# Editing a nanobody against Yersinia pestis NudL

The target is the Nudix hydrolase domain of NudL, an uncharacterized Yersinia pestis protein.

Target: NRRAAVLIPIICRPEPTLLLTRRADHLRKHAGQVAFPGGKADPDDQSLISTALREAEEEVAIPASVVHVLGKLAPLNSSSGYHVTPIVGLVPANIPFYGNDEEVAGLFEIPLHEALSLSRYHSLDIHREGIN

Starting nanobody, numbered sequentially: QVQLQESGGGLVQAGGSLRLSCTTSGFTYNAILTSWFRQAPGEEREFVGAISWSGGFTDYADSVKGRFTISRDNAKNTFYLQMNSLKTEDTAVYYCARLVVTPGLRLLAVWGQGTQVTVSS

Predicted complex (target, then binder):
Amino acid sequence: NRRAAVLIPIICRPEPTLLLTRRADHLRKHAGQVAFPGGKADPDDQSLISTALREAEEEVAIPASVVHVLGKLAPLNSSSGYHVTPIVGLVPANIPFYGNDEEVAGLFEIPLHEALSLSRYHSLDIHREGIN
Amino acid sequence: QVQLQESGGGLVQAGGSLRLSCTTSGFTYNAILTSWFRQAPGEEREFVGAISWSGGFTDYADSVKGRFTISRDNAKNTFYLQMNSLKTEDTAVYYCARLVVTPGLRLLAVWGQGTQVTVSS
């Protein structure tokens, strides 16, 4: 079973943002690529929402309990055969989130309205290692 | 393919109200959110507001807070912009846009062609 999930985190600042990660430079493939937090489903996950929240907590230190899940988007197939389900969630702005140094070189926030403007002219490639 | 169609624009007196519609046709990916933008002649395009597919998240530009409301009817694949207490400064072409996630985990904005709103004094 090749199922995966990512969290699309909306940070609830006065100007709301999307939180993204930049992959650590020491990774041989995809170094420096922008990605949503996420990963492969584990057998112990109760749902793909659980997968997304567990992976986000591991990668960017957002506690699963503070995320308000808005819903799931339609699953997307990756070129590596993974069936990836994006989960949209709200995160309070006062949560101190940090990248896991092993996997994440940095965190980026893009204001939601800027994401709409930029992606009209340039697609934003979001890549998750082992999923795509 | 995904297409967005705005409607409901027109001429209205200052202080009046107008409701714009944005209808999606064709195959659709679920969107993170749907948004309205506007552009007045000689100006840059300006964010107006956004609503998530679920309706659980909304955001508005300061210039329209309290006067404009975005709502959704998911059964009709239609989003609305209710504009009240209109001012001449609200004169613009209004665009509907959706931020979607496409195969390959790309963020993509899909835009409509726009509808003219003219507010006369």

All structures and binding outcomes here are computed predictions, not assay results.

## L99->I + L108->Q

Problem: Could L99->I + L108->Q give the binder a tighter hold?

Solution: No, a far looser hold is predicted, and the starting design stays. In CDR3, L99 rests against target A115 and L116, while L108 is peripheral. The mutant has no reliable placement, perhaps because isoleucine branches too near the backbone.

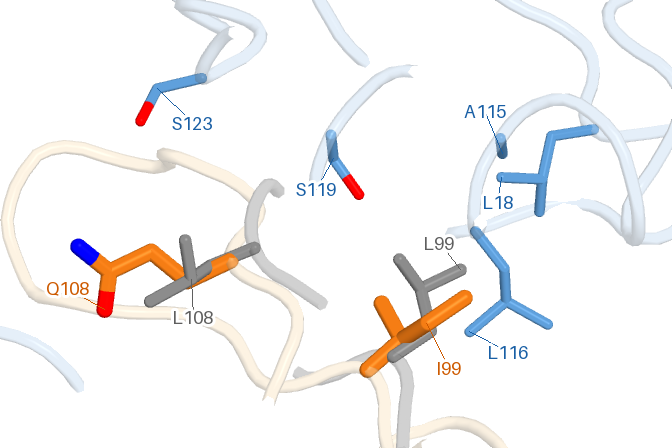
L99->I + L108->Q overlaid on the earlier pose, with old side chains gray, new ones orange, and target residues including A115, L116 and S119 blue. Dashes in these pictures mark polar contacts in a single prediction; the discussion ignores those that don't recur across predictions.

## S35->N + S52->Y + G56->E

Problem: What is the expected outcome of S35->N + S52->Y + G56->E?

Solution: Probably much diminished binding, so the edits are dropped. Binder S35 in CDR1 grazes target L116, and CDR2's S52 and G56 graze target L70. Larger polar groups may crowd these leucines, though no dependable structure emerges.

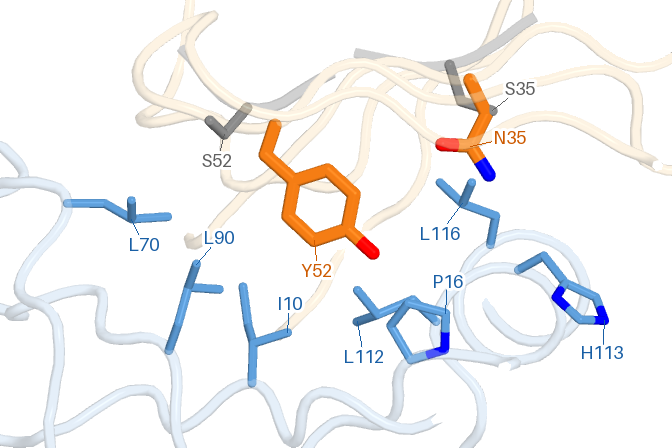
S52->Y + S35->N near target L70, L90 and L116.

## A31->F + R106->K + A109->F

Problem: Does A31->F + R106->K + A109->F help, hurt or do neither?

Solution: It hurts predicted binding badly and is discarded. Binder A31 skims target L73, R106 forms a salt bridge with target D125, and A109 sits against target L116. The new contacts are uncertain, but lysine keeps the charge, making phenylalanine's bulk a plausible culprit.

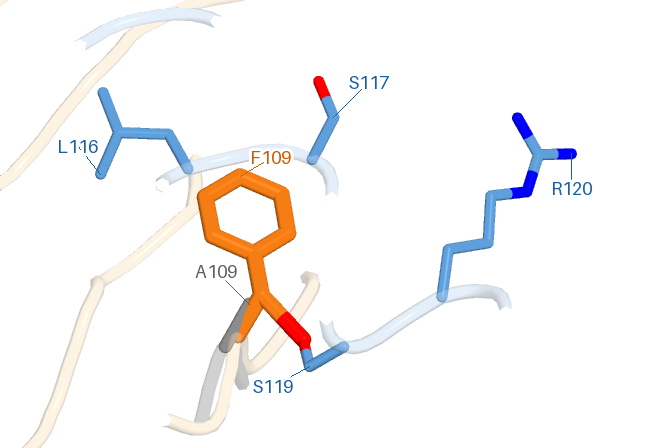
A109->F beside target L116 and S119.

## I32->F + G56->D + L105->G

Problem: With I32->F + G56->D + L105->G, does the binder become less sticky?

Solution: No, it is predicted to be stickier and becomes the best design so far. In CDR1, F32 keeps isoleucine's contact with target I8 and adds L73 and V88, suggesting that the ring fills this hydrophobic patch better. Binder D56 settles against target L70. In CDR3, G105 gives up packing against target V84 and I126 but keeps its backbone hydrogen bond to I126. No edit earns the credit alone.

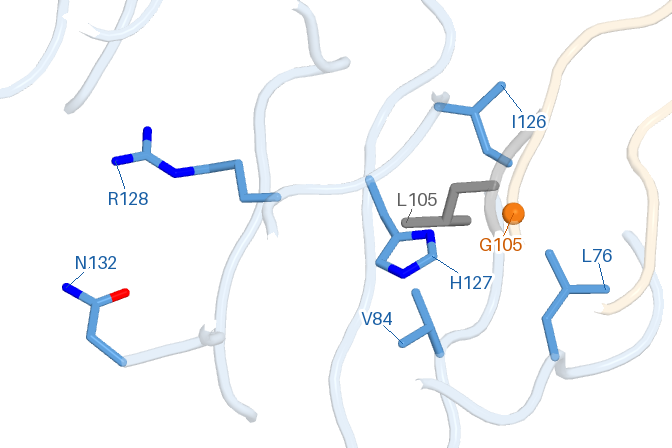
L105->G near target V84 and I126.

## S54->G + A97->V + L107->Y

Problem: Would swapping in S54->G + A97->V + L107->Y be an upgrade?

Solution: No, it is a steep predicted downgrade and is set aside. Binder S54 and A97 hardly reach the target, whereas CDR3's L107 meets target L124 through packing and a backbone hydrogen bond. Tyrosine may be too large there, although the mutant cannot be placed reliably.

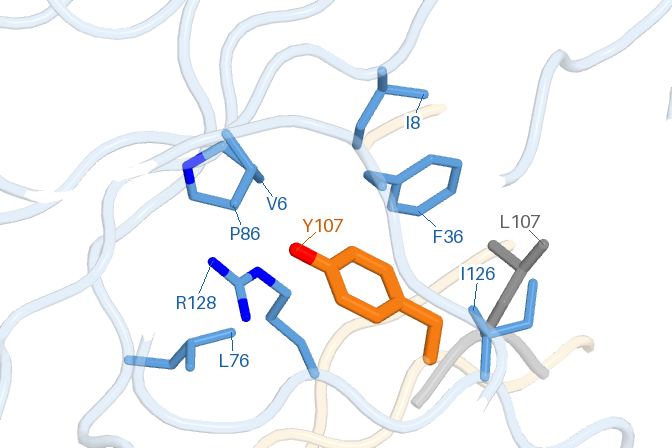
L107->Y near target F36 and I126.

## N30->Q + R98->K

Problem: How does N30->Q + R98->K alter recognition of the target?

Solution: Predicted recognition is about unchanged, so neither edit is kept. Either amide at binder position 30 lies against target L73 and A74 and hydrogen-bonds to A74's backbone. Binder K98, like arginine, only brushes target L116. Binder V101 gains contact with target L73, without evident benefit.

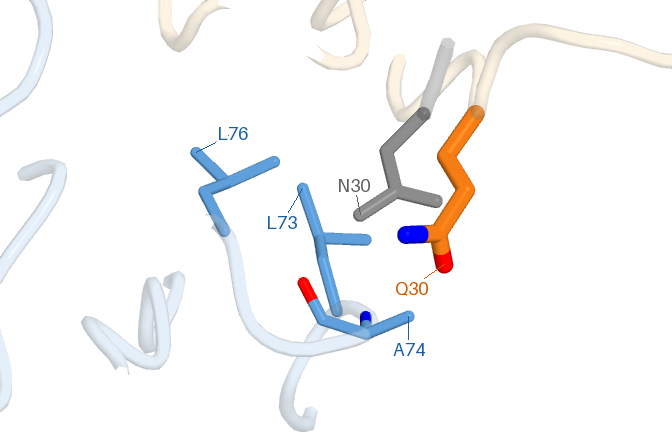
N30->Q beside target L73 and A74.

## D56->E + R106->F + L108->V

Problem: Could D56->E + R106->F + L108->V tighten the binder's hold?

Solution: No, the modelled hold is far looser, and the edits are dropped. Beforehand, binder D56 touches target L70, L108 is marginal, and R106 pairs with target D125. Phenylalanine cannot form that salt bridge, a likely cost, though the new arrangement is unresolved.

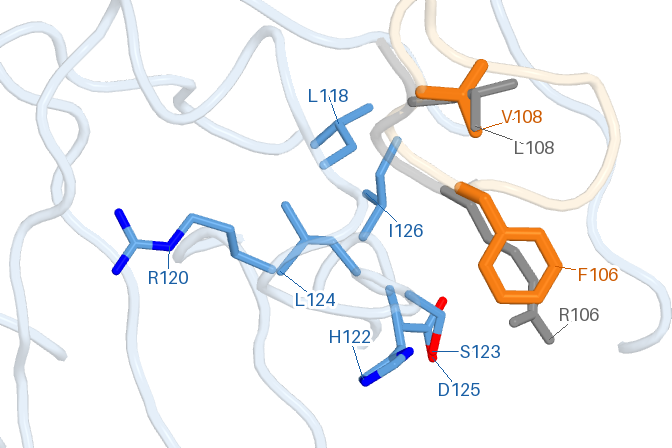
R106->F + L108->V near target R120, S123 and D125.

## A31->G + W53->D

Problem: What outcome should we expect from A31->G + W53->D?

Solution: Probably improved binding, making this the best design so far. Binder G31 just grazes target L73, where alanine has no steady contact. In CDR2, W53 covers target L70, G71, L73 and V88, yet D53 makes no lasting contact. Binder D56 gains a hydrogen bond to target H68, perhaps through loop readjustment, but the contacts do not fully explain the gain.

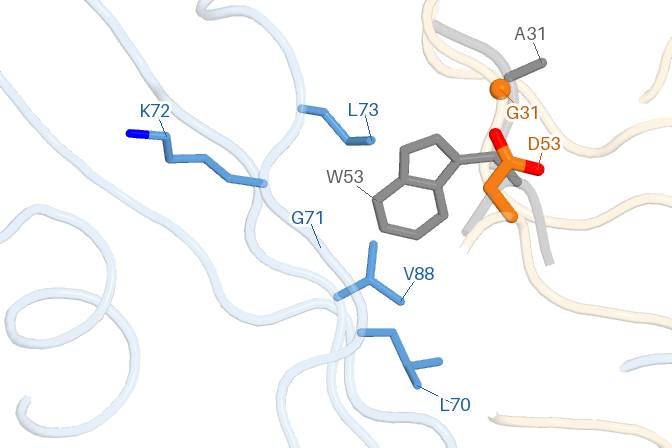
W53->D + A31->G near target L70, L73 and V88.

## S54->K + L99->F

Problem: How would you rate S54->K + L99->F: helpful, harmful or neutral?

Solution: Very harmful in the prediction, so it is discarded. Binder S54 only skims target L70, while L99 nestles against target A115 and L116. A rigid ring may fit poorly there, but no trustworthy structure confirms this.

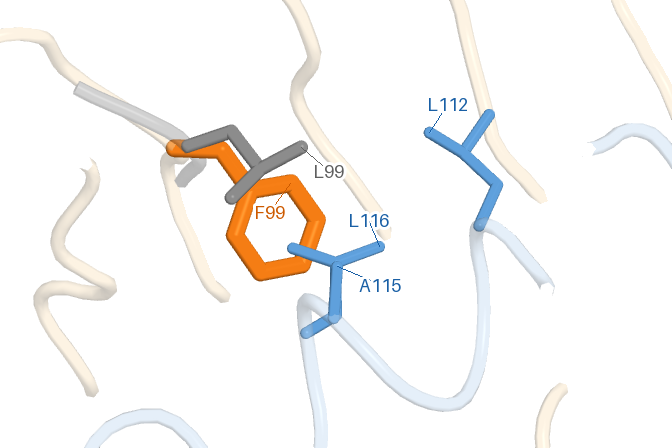
L99->F overlaid on the earlier pose beside target L112, A115 and L116.

## L107->Y + A109->V

Problem: Does L107->Y + A109->V make the binder less sticky?

Solution: Yes, far less sticky by prediction, and neither edit stays. Binder L107 contacts target F36 and L124, and A109 contacts target L116. Enlarging both may crowd CDR3 out of position, which would fit the lack of a convincing bound structure.

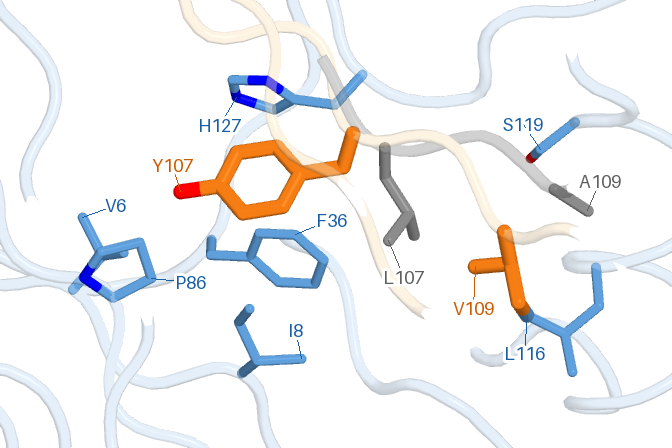
L107->Y + A109->V near target F36 and L116.

## L107->A + A109->T

Problem: Suppose we swap in L107->A + A109->T. Is that an upgrade?

Solution: No, it is a large computed downgrade, with no reliable placement, and is dropped. Alanine probably cannot reach target F36 as leucine does, while threonine adds a polar branch beside target L116.

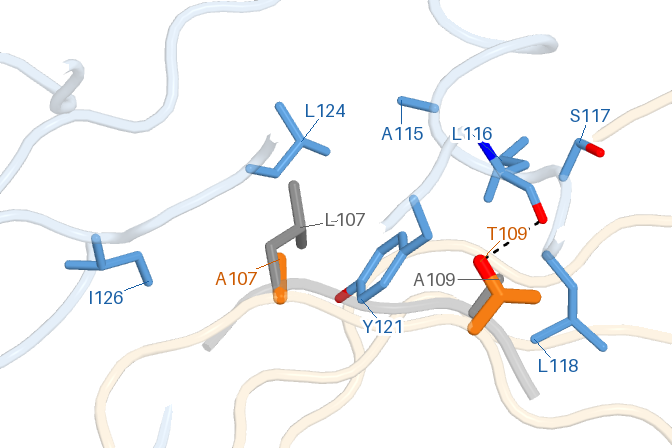
L107->A + A109->T near target L116 and L124.

## D59->F + L108->K + A109->K

Problem: How does D59->F + L108->K + A109->K affect recognition?

Solution: Predicted recognition worsens sharply, and the edits are discarded. CDR2's D59 touches target P16 and hydrogen-bonds to H113, a bond phenylalanine's ring cannot make. Binder L108 has little contact, but K109 may force charge against target L116. The mutant's geometry remains uncertain.

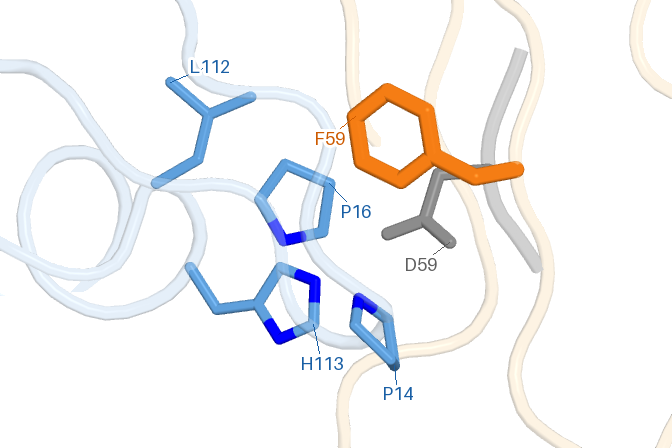
D59->F overlaid on the earlier pose near target P16 and H113.

## F32->I + G105->I

Problem: Could F32->I + G105->I give a tighter hold?

Solution: No, a much looser hold is expected, so both edits are dropped. Binder F32 spans target I8, L73 and V88, and G105 bonds to target I126's backbone. With no credible new structure, we can only infer that I32 covers less surface and beta-branched I105 strains the backbone pairing.

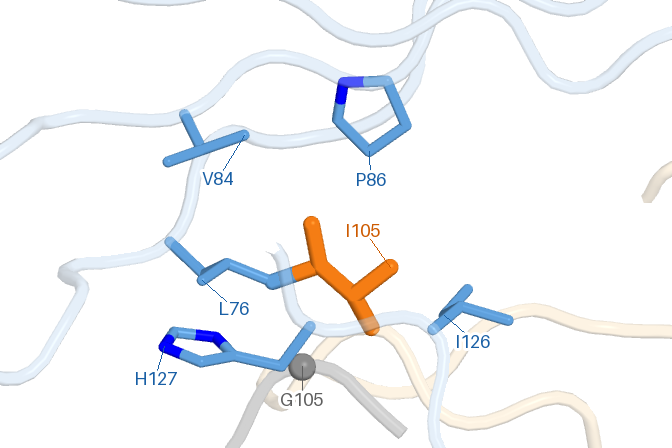
G105->I near target V84 and I126.

## G31->S + L33->V + T102->A

Problem: What is the likely outcome of G31->S + L33->V + T102->A?

Solution: Greatly diminished binding is predicted, and the mutant is set aside. Binder positions 31 and 102 remain marginal. CDR1's L33 reaches target L112 and L116, but the shorter V33 reaches only L112. Binder R106 also loses its hydrogen bond to target S123, and L107 its contact with target F36, suggesting that the disturbance extends to CDR3.

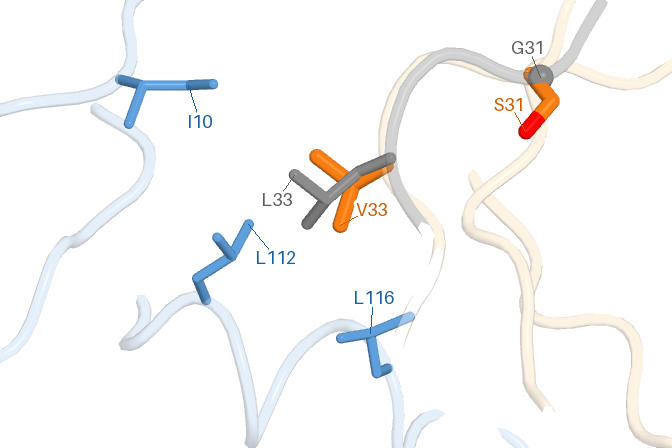
L33->V + G31->S with target I10, L112 and L116.

## F32->T + L99->M + R106->T

Problem: Is F32->T + L99->M + R106->T helpful, harmful or neutral?

Solution: It is severely harmful to modelled binding and is not kept. Binder T32 merely grazes target L73, losing I8 and V88. Binder M99 keeps target L116 but loses A115, and binder T106 forfeits the salt bridge to target D125 and the hydrogen bond to S123. Binder N30 also releases target L73 and A74.

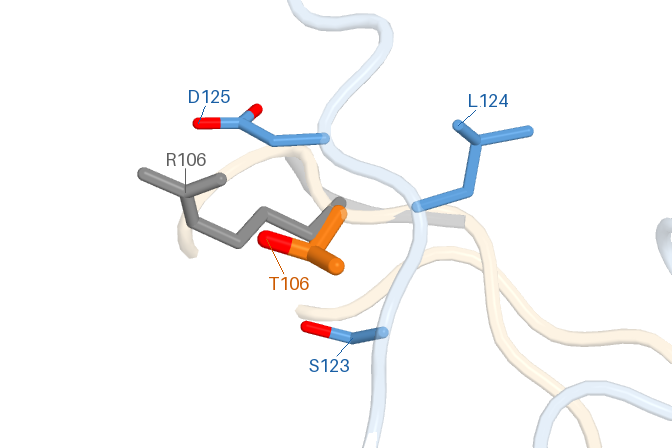
R106->T beside target S123, L124 and D125.

## What this target wants

The best design overall carries A31->G + I32->F + W53->D + G56->D + L105->G and is predicted to bind far better than the start, with a confidently modelled interface.

Final nanobody: QVQLQESGGGLVQAGGSLRLSCTTSGFTYNGFLTSWFRQAPGEEREFVGAISDSGDFTDYADSVKGRFTISRDNAKNTFYLQMNSLKTEDTAVYYCARLVVTPGGRLLAVWGQGTQVTVSS

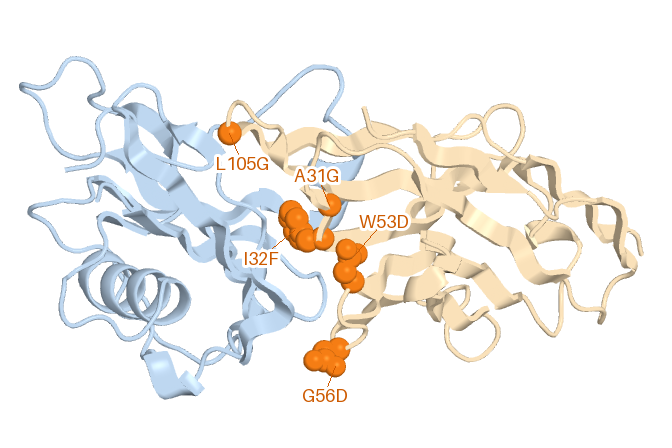
The final complex, with the target pale blue, the binder pale orange and side chains that differ from the start as orange spheres.

The predictions favor fitted hydrophobic side chains: binder F32 against target I8, L73 and V88; binder F57 against target I10, P16, L90 and L112; and binder L33, L99 and small A109 around target L116.

In CDR3, they favor G105 and L107 pairing with the backbone of target I126 and L124, and positive R106 facing target D125. Binder N30, D56 and D59 supply hydrogen bonds to target A74, H68 and H113, respectively.

They disfavor shrinking binder positions 32 or 33, reshaping L99 or L107, enlarging A109, and removing the charge at 106. Because every mutant combines edits, each single-position preference remains an inference.